The binder covers a patch of ribosomal-protein-alanine N-acetyltransferase from Hyphomicrobiales where a strand runs through a short loop into a helix, with two other helices alongside. Small nonpolar side chains occupy the middle of this surface, and charged ones line its rim. All structures and outcomes here are computed rather than measured, so real binding may differ.

Target sequence: MSPLFASRPPVCRPLSVADADAAAAIHAEGFARGWPAGDLESLILDASVVADGCFSAGWLGGLVGFALSRAAGDEAEILSICVRRSEQGRGVGAALLGRHLARVGQRGARQLFLEVEEGNAAAIALYRRFGFQDVGRRKSYYHKPGGGVLDALVMRRPLG

Starting minibinder, 66 residues: DDLELHFDVTEEEDAKLYLGIIKGLMGFFKAILREDPEGNKEAAMAYVILRKMRDAVEKSYEESQQ

Folding the sequences together gives this model.
């Protein structure tokens, strides 16, 4: 590949139901039981849910990551944030999270919570970069292949 | 939602025809949704119904070939 044709940065926009199949495929890469497309359609249509996607630039650009949060009054919670495995490490997560935080804040939420397995150092580092702080822990929340379990960190970020 | 659609599709030519029409309409509503992903609820619902129709036609044809 010639460096003279540098790839364009990903473009982030709200999801629609037409993105649900691609979102389900990305979700299934990261989880033993991925969410089916019908569940993603329902979340995308839910008025309390903020749904954002990032798409690869270029002629045949497709969904490379998505984020879903539910906002209820002053609080919101990340339901899922996923980046296509082949696109990880390329800044997609940061671009997606930055846009998503702004959109959730525009809904009037004053704080955003998430849960992340304690072993996911890359995700935890990203969240800390974006202002999330540890506020709790859920014991034995994640199950590893091979029978081990991991705690979930609960993290919180103020919005606005 | 829990909309259940039933089709009785046994011939390959009919399956191709129905899927071609359904996928064409899905493409049409997908283009509308790209321009206004959150603002056109009618297009969103139409897309979901068409996706369910596609899945039901595919399932009906697959079952008829067993």
């Amino acid at each position: 590949m010639s460096p003279l044709f540098a790839s364009r940065p990903p473009v982030c926009r709200p999801l629609s139901v037409a993105d649900a199949d691609a979102a389900a495929a990305i979700h299934a890469e990261g989880f033993a039981r991925g969410w089916p497309a019908g569940d993603l359609e329902s979340l995308i249509l839910d008025a309390s849910v903020v749904a954002d996607g990032c798409f690869s630039a270029g002629w045949l650009g497709g969904l490379v990551g998505f984020a879903l949060s539910r906002a209820a009054g002053d609080e919101a919670e990340i339901l899922s944030i996923c980046v296509r495995r082949s696109e990880q490490g390329r800044g997609v997560g940061a671009a997606l999270l930055g846009r998503h935080l702004a959109r959730v804040g525009q809904r009037g939420a004053r704080q955003l919570f998430l849960e992340v397995e304690e072993g996911n150092a890359a995700a935890i580092a990203l969240y800390r970069r974006f202002g999330f702080q540890d506020v709790g822990r859920r014991k034995s929340y994640y199950h590893k292949p091979g029978g081990g379990v991991l705690d979930a960190l609960v993290m919180r970020r103020p919005l606005g | 939602d829990d909309l259940e659609l039933h089709f009785d599709v046994t011939e390959e030519e009919d399956a191709k025809l129905y899927l071609g029409i359904i996928k064409g309409l899905m493409g049409f509503f997908k283009a509308i949704l790209r321009e206004d992903p959150e603002g056109n609820k009618e297009a969103a619902m139409a897309y979901v119904i068409l996706r369910k129709m596609r899945d039901a036609v595919e399932k009906s044809y697959e079952e008829s070939q067993q």

The binder presents two helices and the loop between them. On the first helix, Lys30 and Leu33 rest against the target's Ala18 and Ser16, while Arg34 lies near its Arg13. In the loop, Pro37 and Glu38 meet target Pro14, and Glu38 also pairs with target Arg103. On the second helix, Tyr47 and Val48 cover target Val17, while Arg51 and Arg54 form salt bridges with target Glu41 and Asp21, respectively. Each candidate is built on the best design so far, the incumbent, and judged against it.

With aspartate in place of Arg34 and serine in place of Met45, the design is predicted to be a superior binder. Arg34 holds a positive charge beside target Arg13, whereas Asp34 forms a salt bridge with it, despite lying near target Asp19. Ser45 gives up the methionine's glancing contact with target Leu45, and binder Pro37 settles against Arg13. Turning repulsion into attraction is the likely benefit, though neither substitution is tested alone. Both carry forward in the new incumbent.

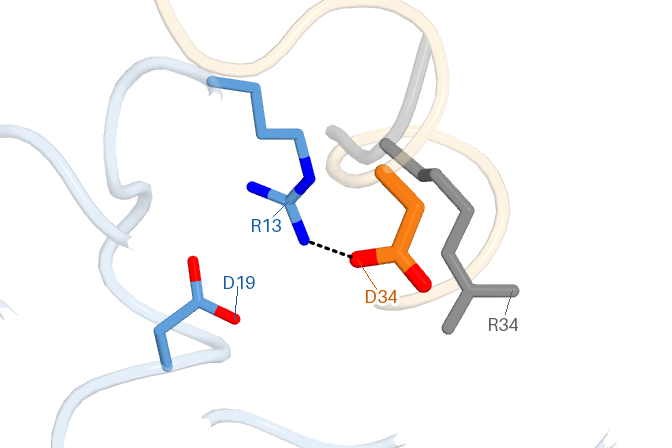
Aspartate in place of Arg34 near target Arg13 and Asp19, with the old side chain gray, the new one orange and target residues blue. Only one of the repeated predictions is pictured each time, with dashes for its possible hydrogen bonds; only those that persist from model to model count as bonds in the text.

Versus the incumbent, a candidate with methionine in place of Tyr47 and lysine in place of Arg54 is expected to bind far worse. Methionine still covers target Val17 and Ala18, but the shorter lysine scarcely reaches target Asp21, and the salt bridge goes. The lost ion pair, the lost ring or both could be responsible.

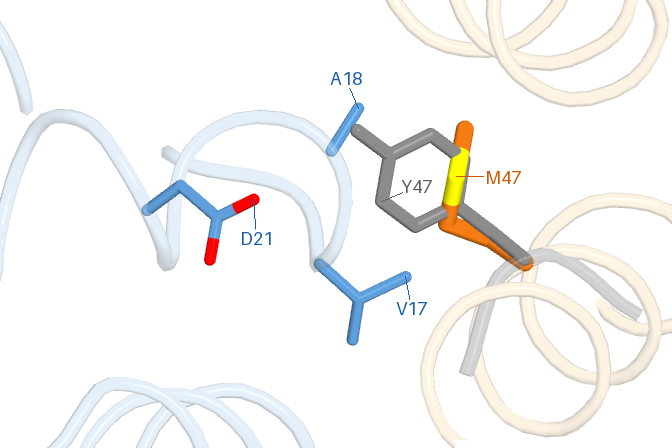
Methionine in place of Tyr47, with target Val17, Ala18 and Asp21.

The modelled interaction with glutamine in place of Glu38 keeps roughly the strength of the incumbent's. This loop residue stays against target Pro14 and exchanges its salt bridge to target Arg103 for a hydrogen bond to the backbone of target Leu15. One polar contact seems to compensate for the other, and the incumbent keeps its glutamate.

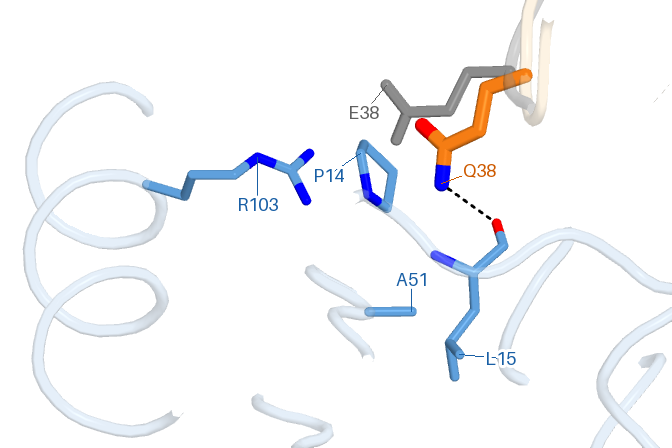
Glutamine in place of Glu38, with target Pro14, Leu15 and Arg103.

Carrying leucine in place of His6 and glutamine in place of Ala44, the binder is predicted to attach about as firmly as before. Position 6 has no settled contact with the target in either form. Gln44, on the second helix, lies against target Val17 and Leu45, which alanine only brushes, but the added contact brings no evident gain and neither substitution is kept.

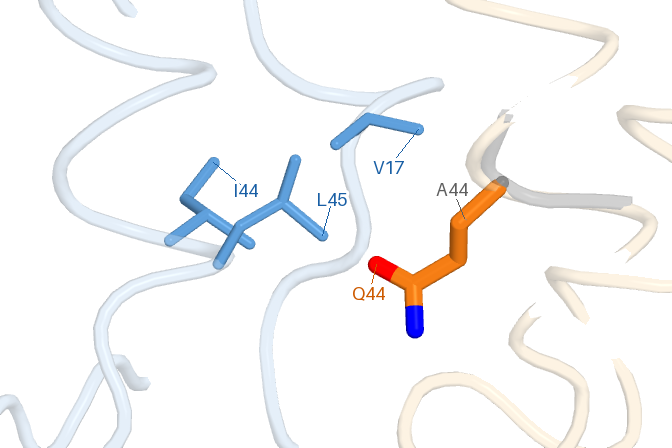
Glutamine in place of Ala44, with target Val17, Ile44 and Leu45.

The computed verdict on tyrosine in place of Glu38 and phenylalanine in place of Tyr47 is reduced binding. Tyr38 stays on target Pro14 but offers target Arg103 a hydrogen bond instead of a salt bridge, and binder Pro37 shifts from the target's Arg13 and Pro14 to its Ser16. Phe47 still covers target Val17 and Ala18. A bulky ring may unseat the loop, although the missing hydroxyl at 47 could also matter.

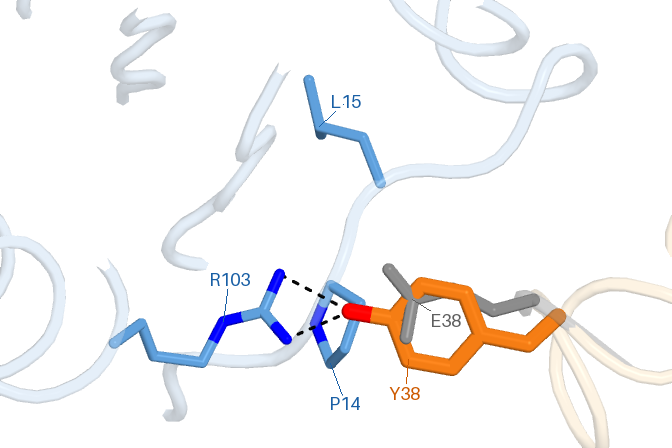
Tyrosine in place of Glu38, with target Pro14, Leu15 and Arg103.

With methionine in place of Leu19 and alanine in place of Glu63, interaction with the target is expected to be essentially unaffected. These binder positions, one on each helix, make no lasting contact before or after, which fits the result. The incumbent stands.

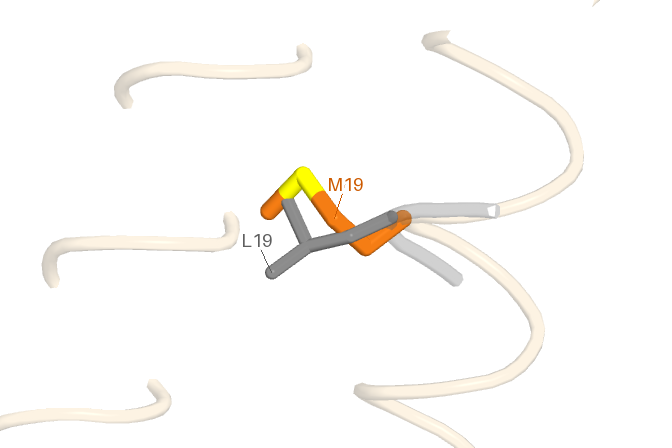
Methionine in place of binder Leu19, with no target residue close enough to draw.

Glycine in place of Ala44 makes for a markedly inferior binder in the prediction. Like alanine, it only grazes target Val17 and Leu45, yet binder Arg54 loses its salt bridge to target Asp21, while Pro37 picks up target Ser16. Glycine is a poor helix former, so it may loosen the second helix and disturb a contact several turns away.

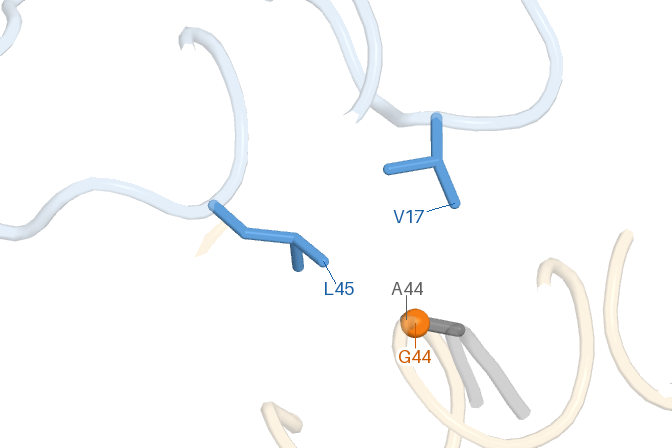
Glycine in place of Ala44, with target Val17 and Leu45.

Against the incumbent, arginine in place of Lys30 together with glutamine in place of Arg51 is predicted to bind far worse. In the incumbent, Lys30 leans on target Ala18 near the like charge of target Arg13, and Arg51 pairs with target Glu41. The candidate cannot be placed reliably, so its contacts are unknown, but a neutral glutamine could not preserve that salt bridge.

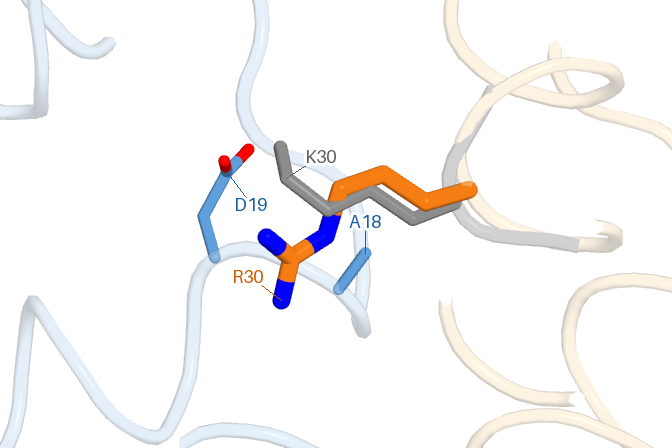
Arginine in place of Lys30, overlaid on the incumbent's pose, with target Ala18 and Asp19.

The computed interaction with arginine in place of Lys30 and aspartate in place of Leu33 loses much of its strength. Leu33 ordinarily covers target Ser16 and Ala18, and this candidate has no dependable bound arrangement. A carboxylate would plausibly be costly to bury there, but Arg30 is common to this candidate and the previous one and may contribute to both losses.

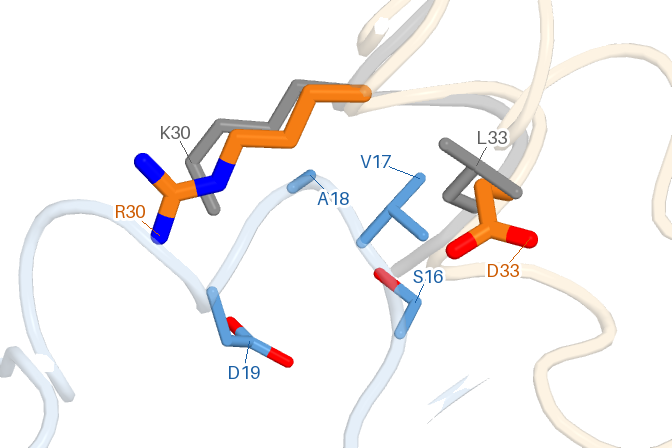
Arginine in place of Lys30 and aspartate in place of Leu33, overlaid on the incumbent's pose, with target Ser16 through Asp19.

Carrying histidine in place of Pro37 and asparagine in place of Arg54, the binder is expected to attach far less firmly. His37 retains the proline's contacts with target Arg13 and Pro14, whereas the short, neutral Asn54 lets go of target Asp21. That makes the salt bridge the obvious suspect, though the loop may also miss proline's rigidity.

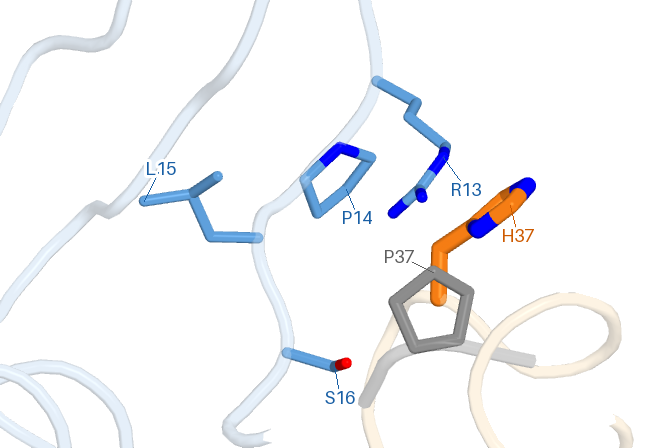
Histidine in place of Pro37, with target Arg13 through Ser16.

For histidine in place of Arg54, the predicted verdict is reduced binding. Histidine, shorter and mostly uncharged, makes no stable contact with target Asp21. Around target Glu41, binder Arg51 now nestles closer while Val48 loses touch. This single substitution shows that Arg54 matters in its own right, probably through its reach and charge.

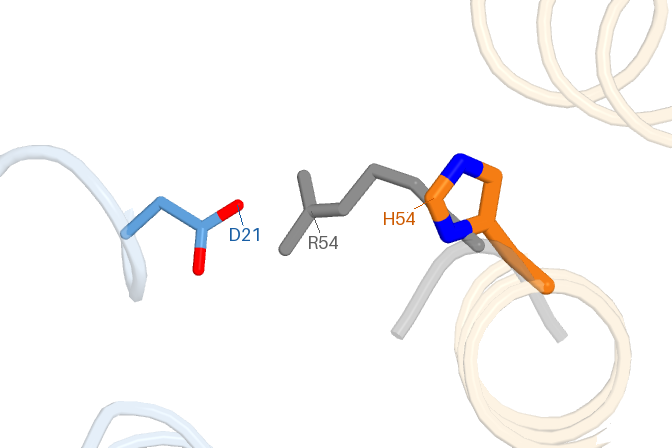
Histidine in place of Arg54, with target Asp21.

With serine in place of Leu33 and glutamate in place of Asp34, the modelled interaction is strongly disfavoured. No trustworthy placement emerges, so the new contacts cannot be read. Serine would remove most of the nonpolar cover over target Ser16 and Ala18, and the longer glutamate might fit less well between target Arg13 and Asp19.

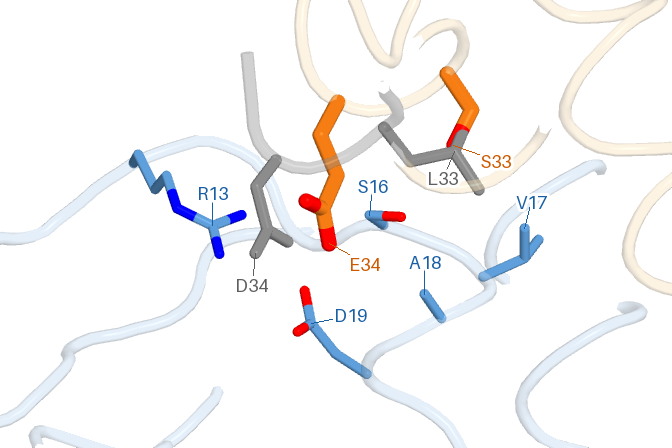
Serine in place of Leu33 and glutamate in place of Asp34, with target Arg13 and Ser16 through Asp19.

With histidine installed in place of Tyr47, the design is predicted to be a superior binder. The smaller ring sits on target Val17 and Ala18 just as tyrosine does, and elsewhere binder Pro37 parts from target Arg13. These contacts do not explain the gain, although a compact, polar ring may be easier to accommodate here. His47 joins Asp34 and Ser45 in the new incumbent.

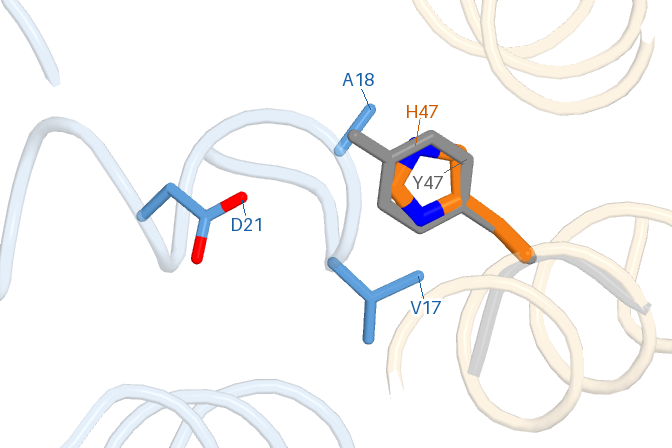
Histidine in place of Tyr47, with target Val17, Ala18 and Asp21.

Versus this incumbent, tyrosine in place of Phe29 is expected to bind about equally well. Although it neighbours Lys30 on the first helix, neither ring engages the target consistently, so the added hydroxyl has no apparent partner there. It is not retained.

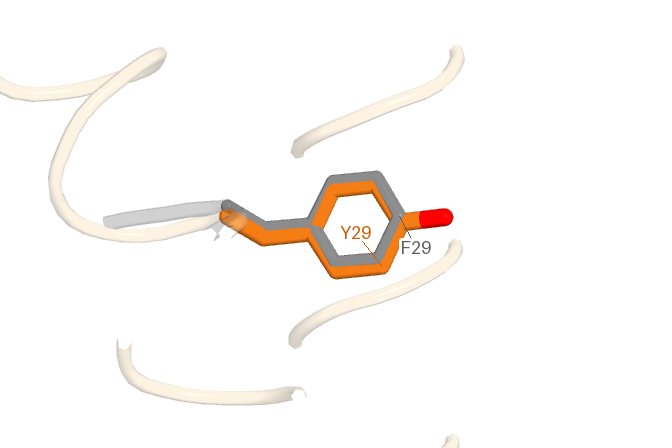
Tyrosine in place of Phe29, with no target residue close enough to draw.

The interaction made with tryptophan in place of Lys30 and phenylalanine in place of His47 weakens greatly in the prediction. Both original residues touch target Ala18, and the candidate's position on the target is too uncertain to interpret. The large indole may crowd this spot, but Phe47 also appears in an earlier weaker candidate and may share the blame.

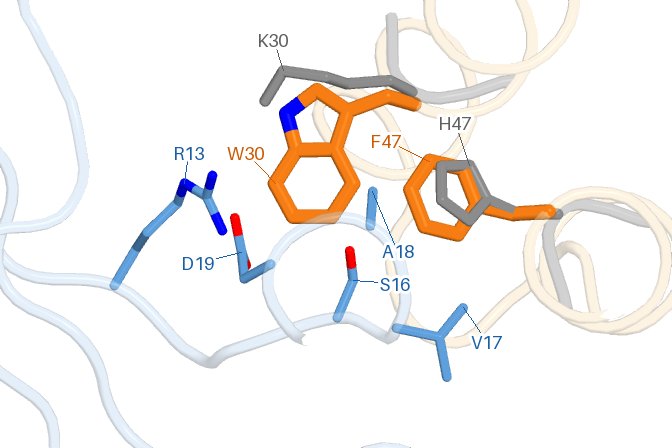
Tryptophan in place of Lys30 and phenylalanine in place of His47, overlaid on the incumbent's pose, with target Arg13, Val17 and Ala18.

Carrying lysine in place of Arg51, the binder is predicted to attach far less firmly. Lysine keeps the salt bridge to target Glu41 and even adds one to target Asp21. Binder Pro37 regains target Arg13 and Lys30 moves clear of that charge, while Val48 comes off Glu41. The contacts hardly account for so large a loss; perhaps arginine's broad guanidinium group supports a geometry that lysine cannot.

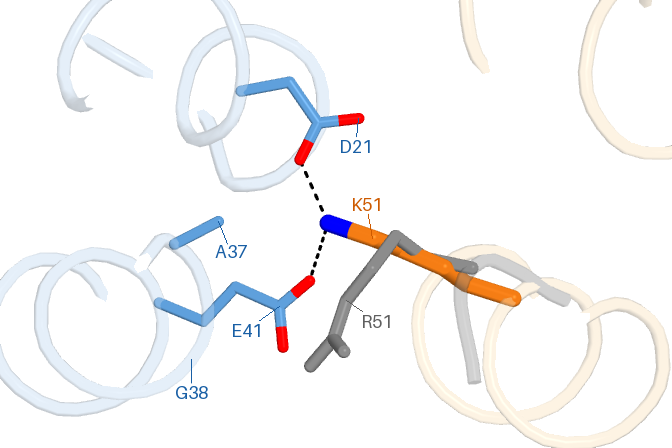
Lysine in place of Arg51, with target Asp21, Ala37, Gly38 and Glu41.

The computed verdict on leucine in place of Arg51 and valine in place of Arg54 is sharply reduced binding. Neither nonpolar side chain can replace the salt bridges to target Glu41 and Asp21, and no convincing complex is obtained. This fits the losses seen when either arginine is changed alone.

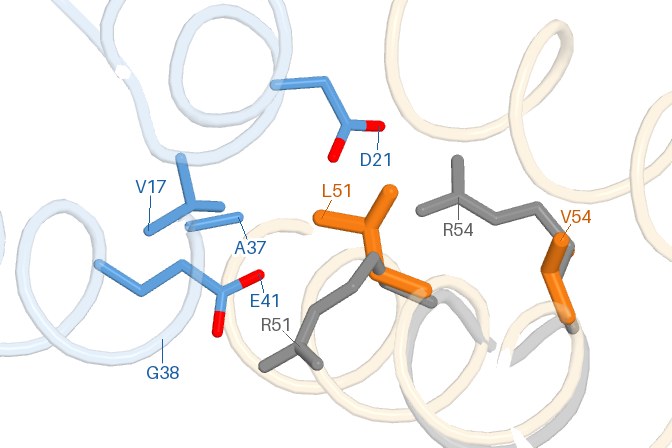
Leucine in place of Arg51 and valine in place of Arg54, overlaid on the incumbent's pose, with target Val17, Asp21 and Glu41.

With phenylalanine in place of Leu33 and glutamine in place of His47, interaction is expected to be heavily disfavoured. The original side chains together cover target Ser16, Val17 and Ala18, and where their replacements sit is unresolved. Phenylalanine may be too bulky, or glutamine a poor stand-in for a ring, and the pair does not separate these possibilities.

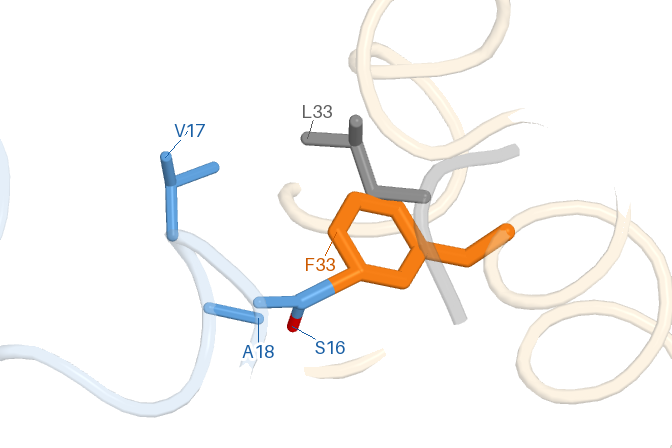
Phenylalanine in place of Leu33, with target Ser16, Val17 and Ala18.

With asparagine in place of Asp1 and arginine in place of Leu17, the design is predicted to be a roughly equivalent binder. Neither the binder's first residue nor this site on its first helix holds a contact with the target, before or after. The incumbent is unchanged.

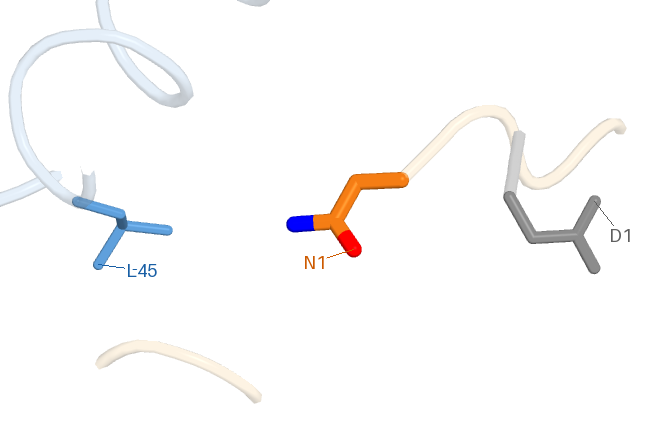
Asparagine in place of Asp1, with target Leu45.

The best design overall therefore has aspartate in place of Arg34, serine in place of Met45 and histidine in place of Tyr47. It is predicted to bind far better than the start, and its interface is modelled with confidence.

Its sequence: DDLELHFDVTEEEDAKLYLGIIKGLMGFFKAILDEDPEGNKEAASAHVILRKMRDAVEKSYEESQQ

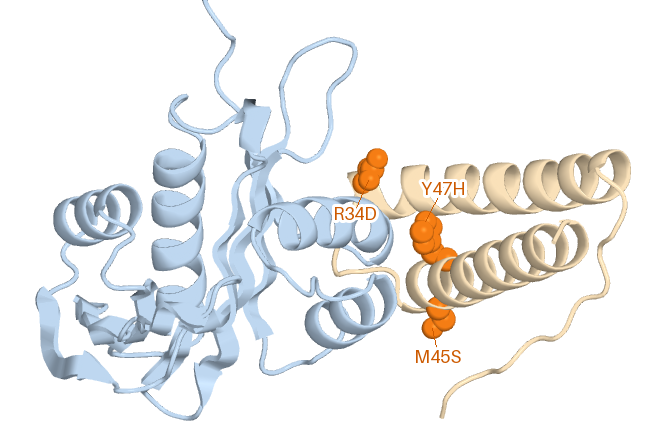
The whole final complex, with the target pale blue, the binder pale orange and side chains that differ from the start as orange spheres.

For this target, the predictions favour a binder that answers the charges on the rim and fits closely over the centre. The clearest preference is for arginine at binder positions 51 and 54, facing target Glu41 and Asp21; even lysine serves poorly at 51. Aspartate at 34 appears to suit target Arg13, although its benefit is seen only alongside Ser45. Over target Ser16, Val17 and Ala18, the favoured arrangement has leucine at 33 and histidine at 47, flanked by Lys30 and Val48. Of these, only histidine is supported by a single substitution, since 30 and 33 change only in pairs and 48 is never varied. In the loop, Pro37 with either glutamate or glutamine at 38 covers target Pro14.

The predictions argue against glycine at binder position 44, where alanine and glutamine both serve, and against giving up either arginine. More tentatively, they disfavour a positive charge at 34, large rings at 30 or 38, and small polar, acidic or aromatic residues at 33. The substitutions tried away from the interface leave predicted binding much as it is.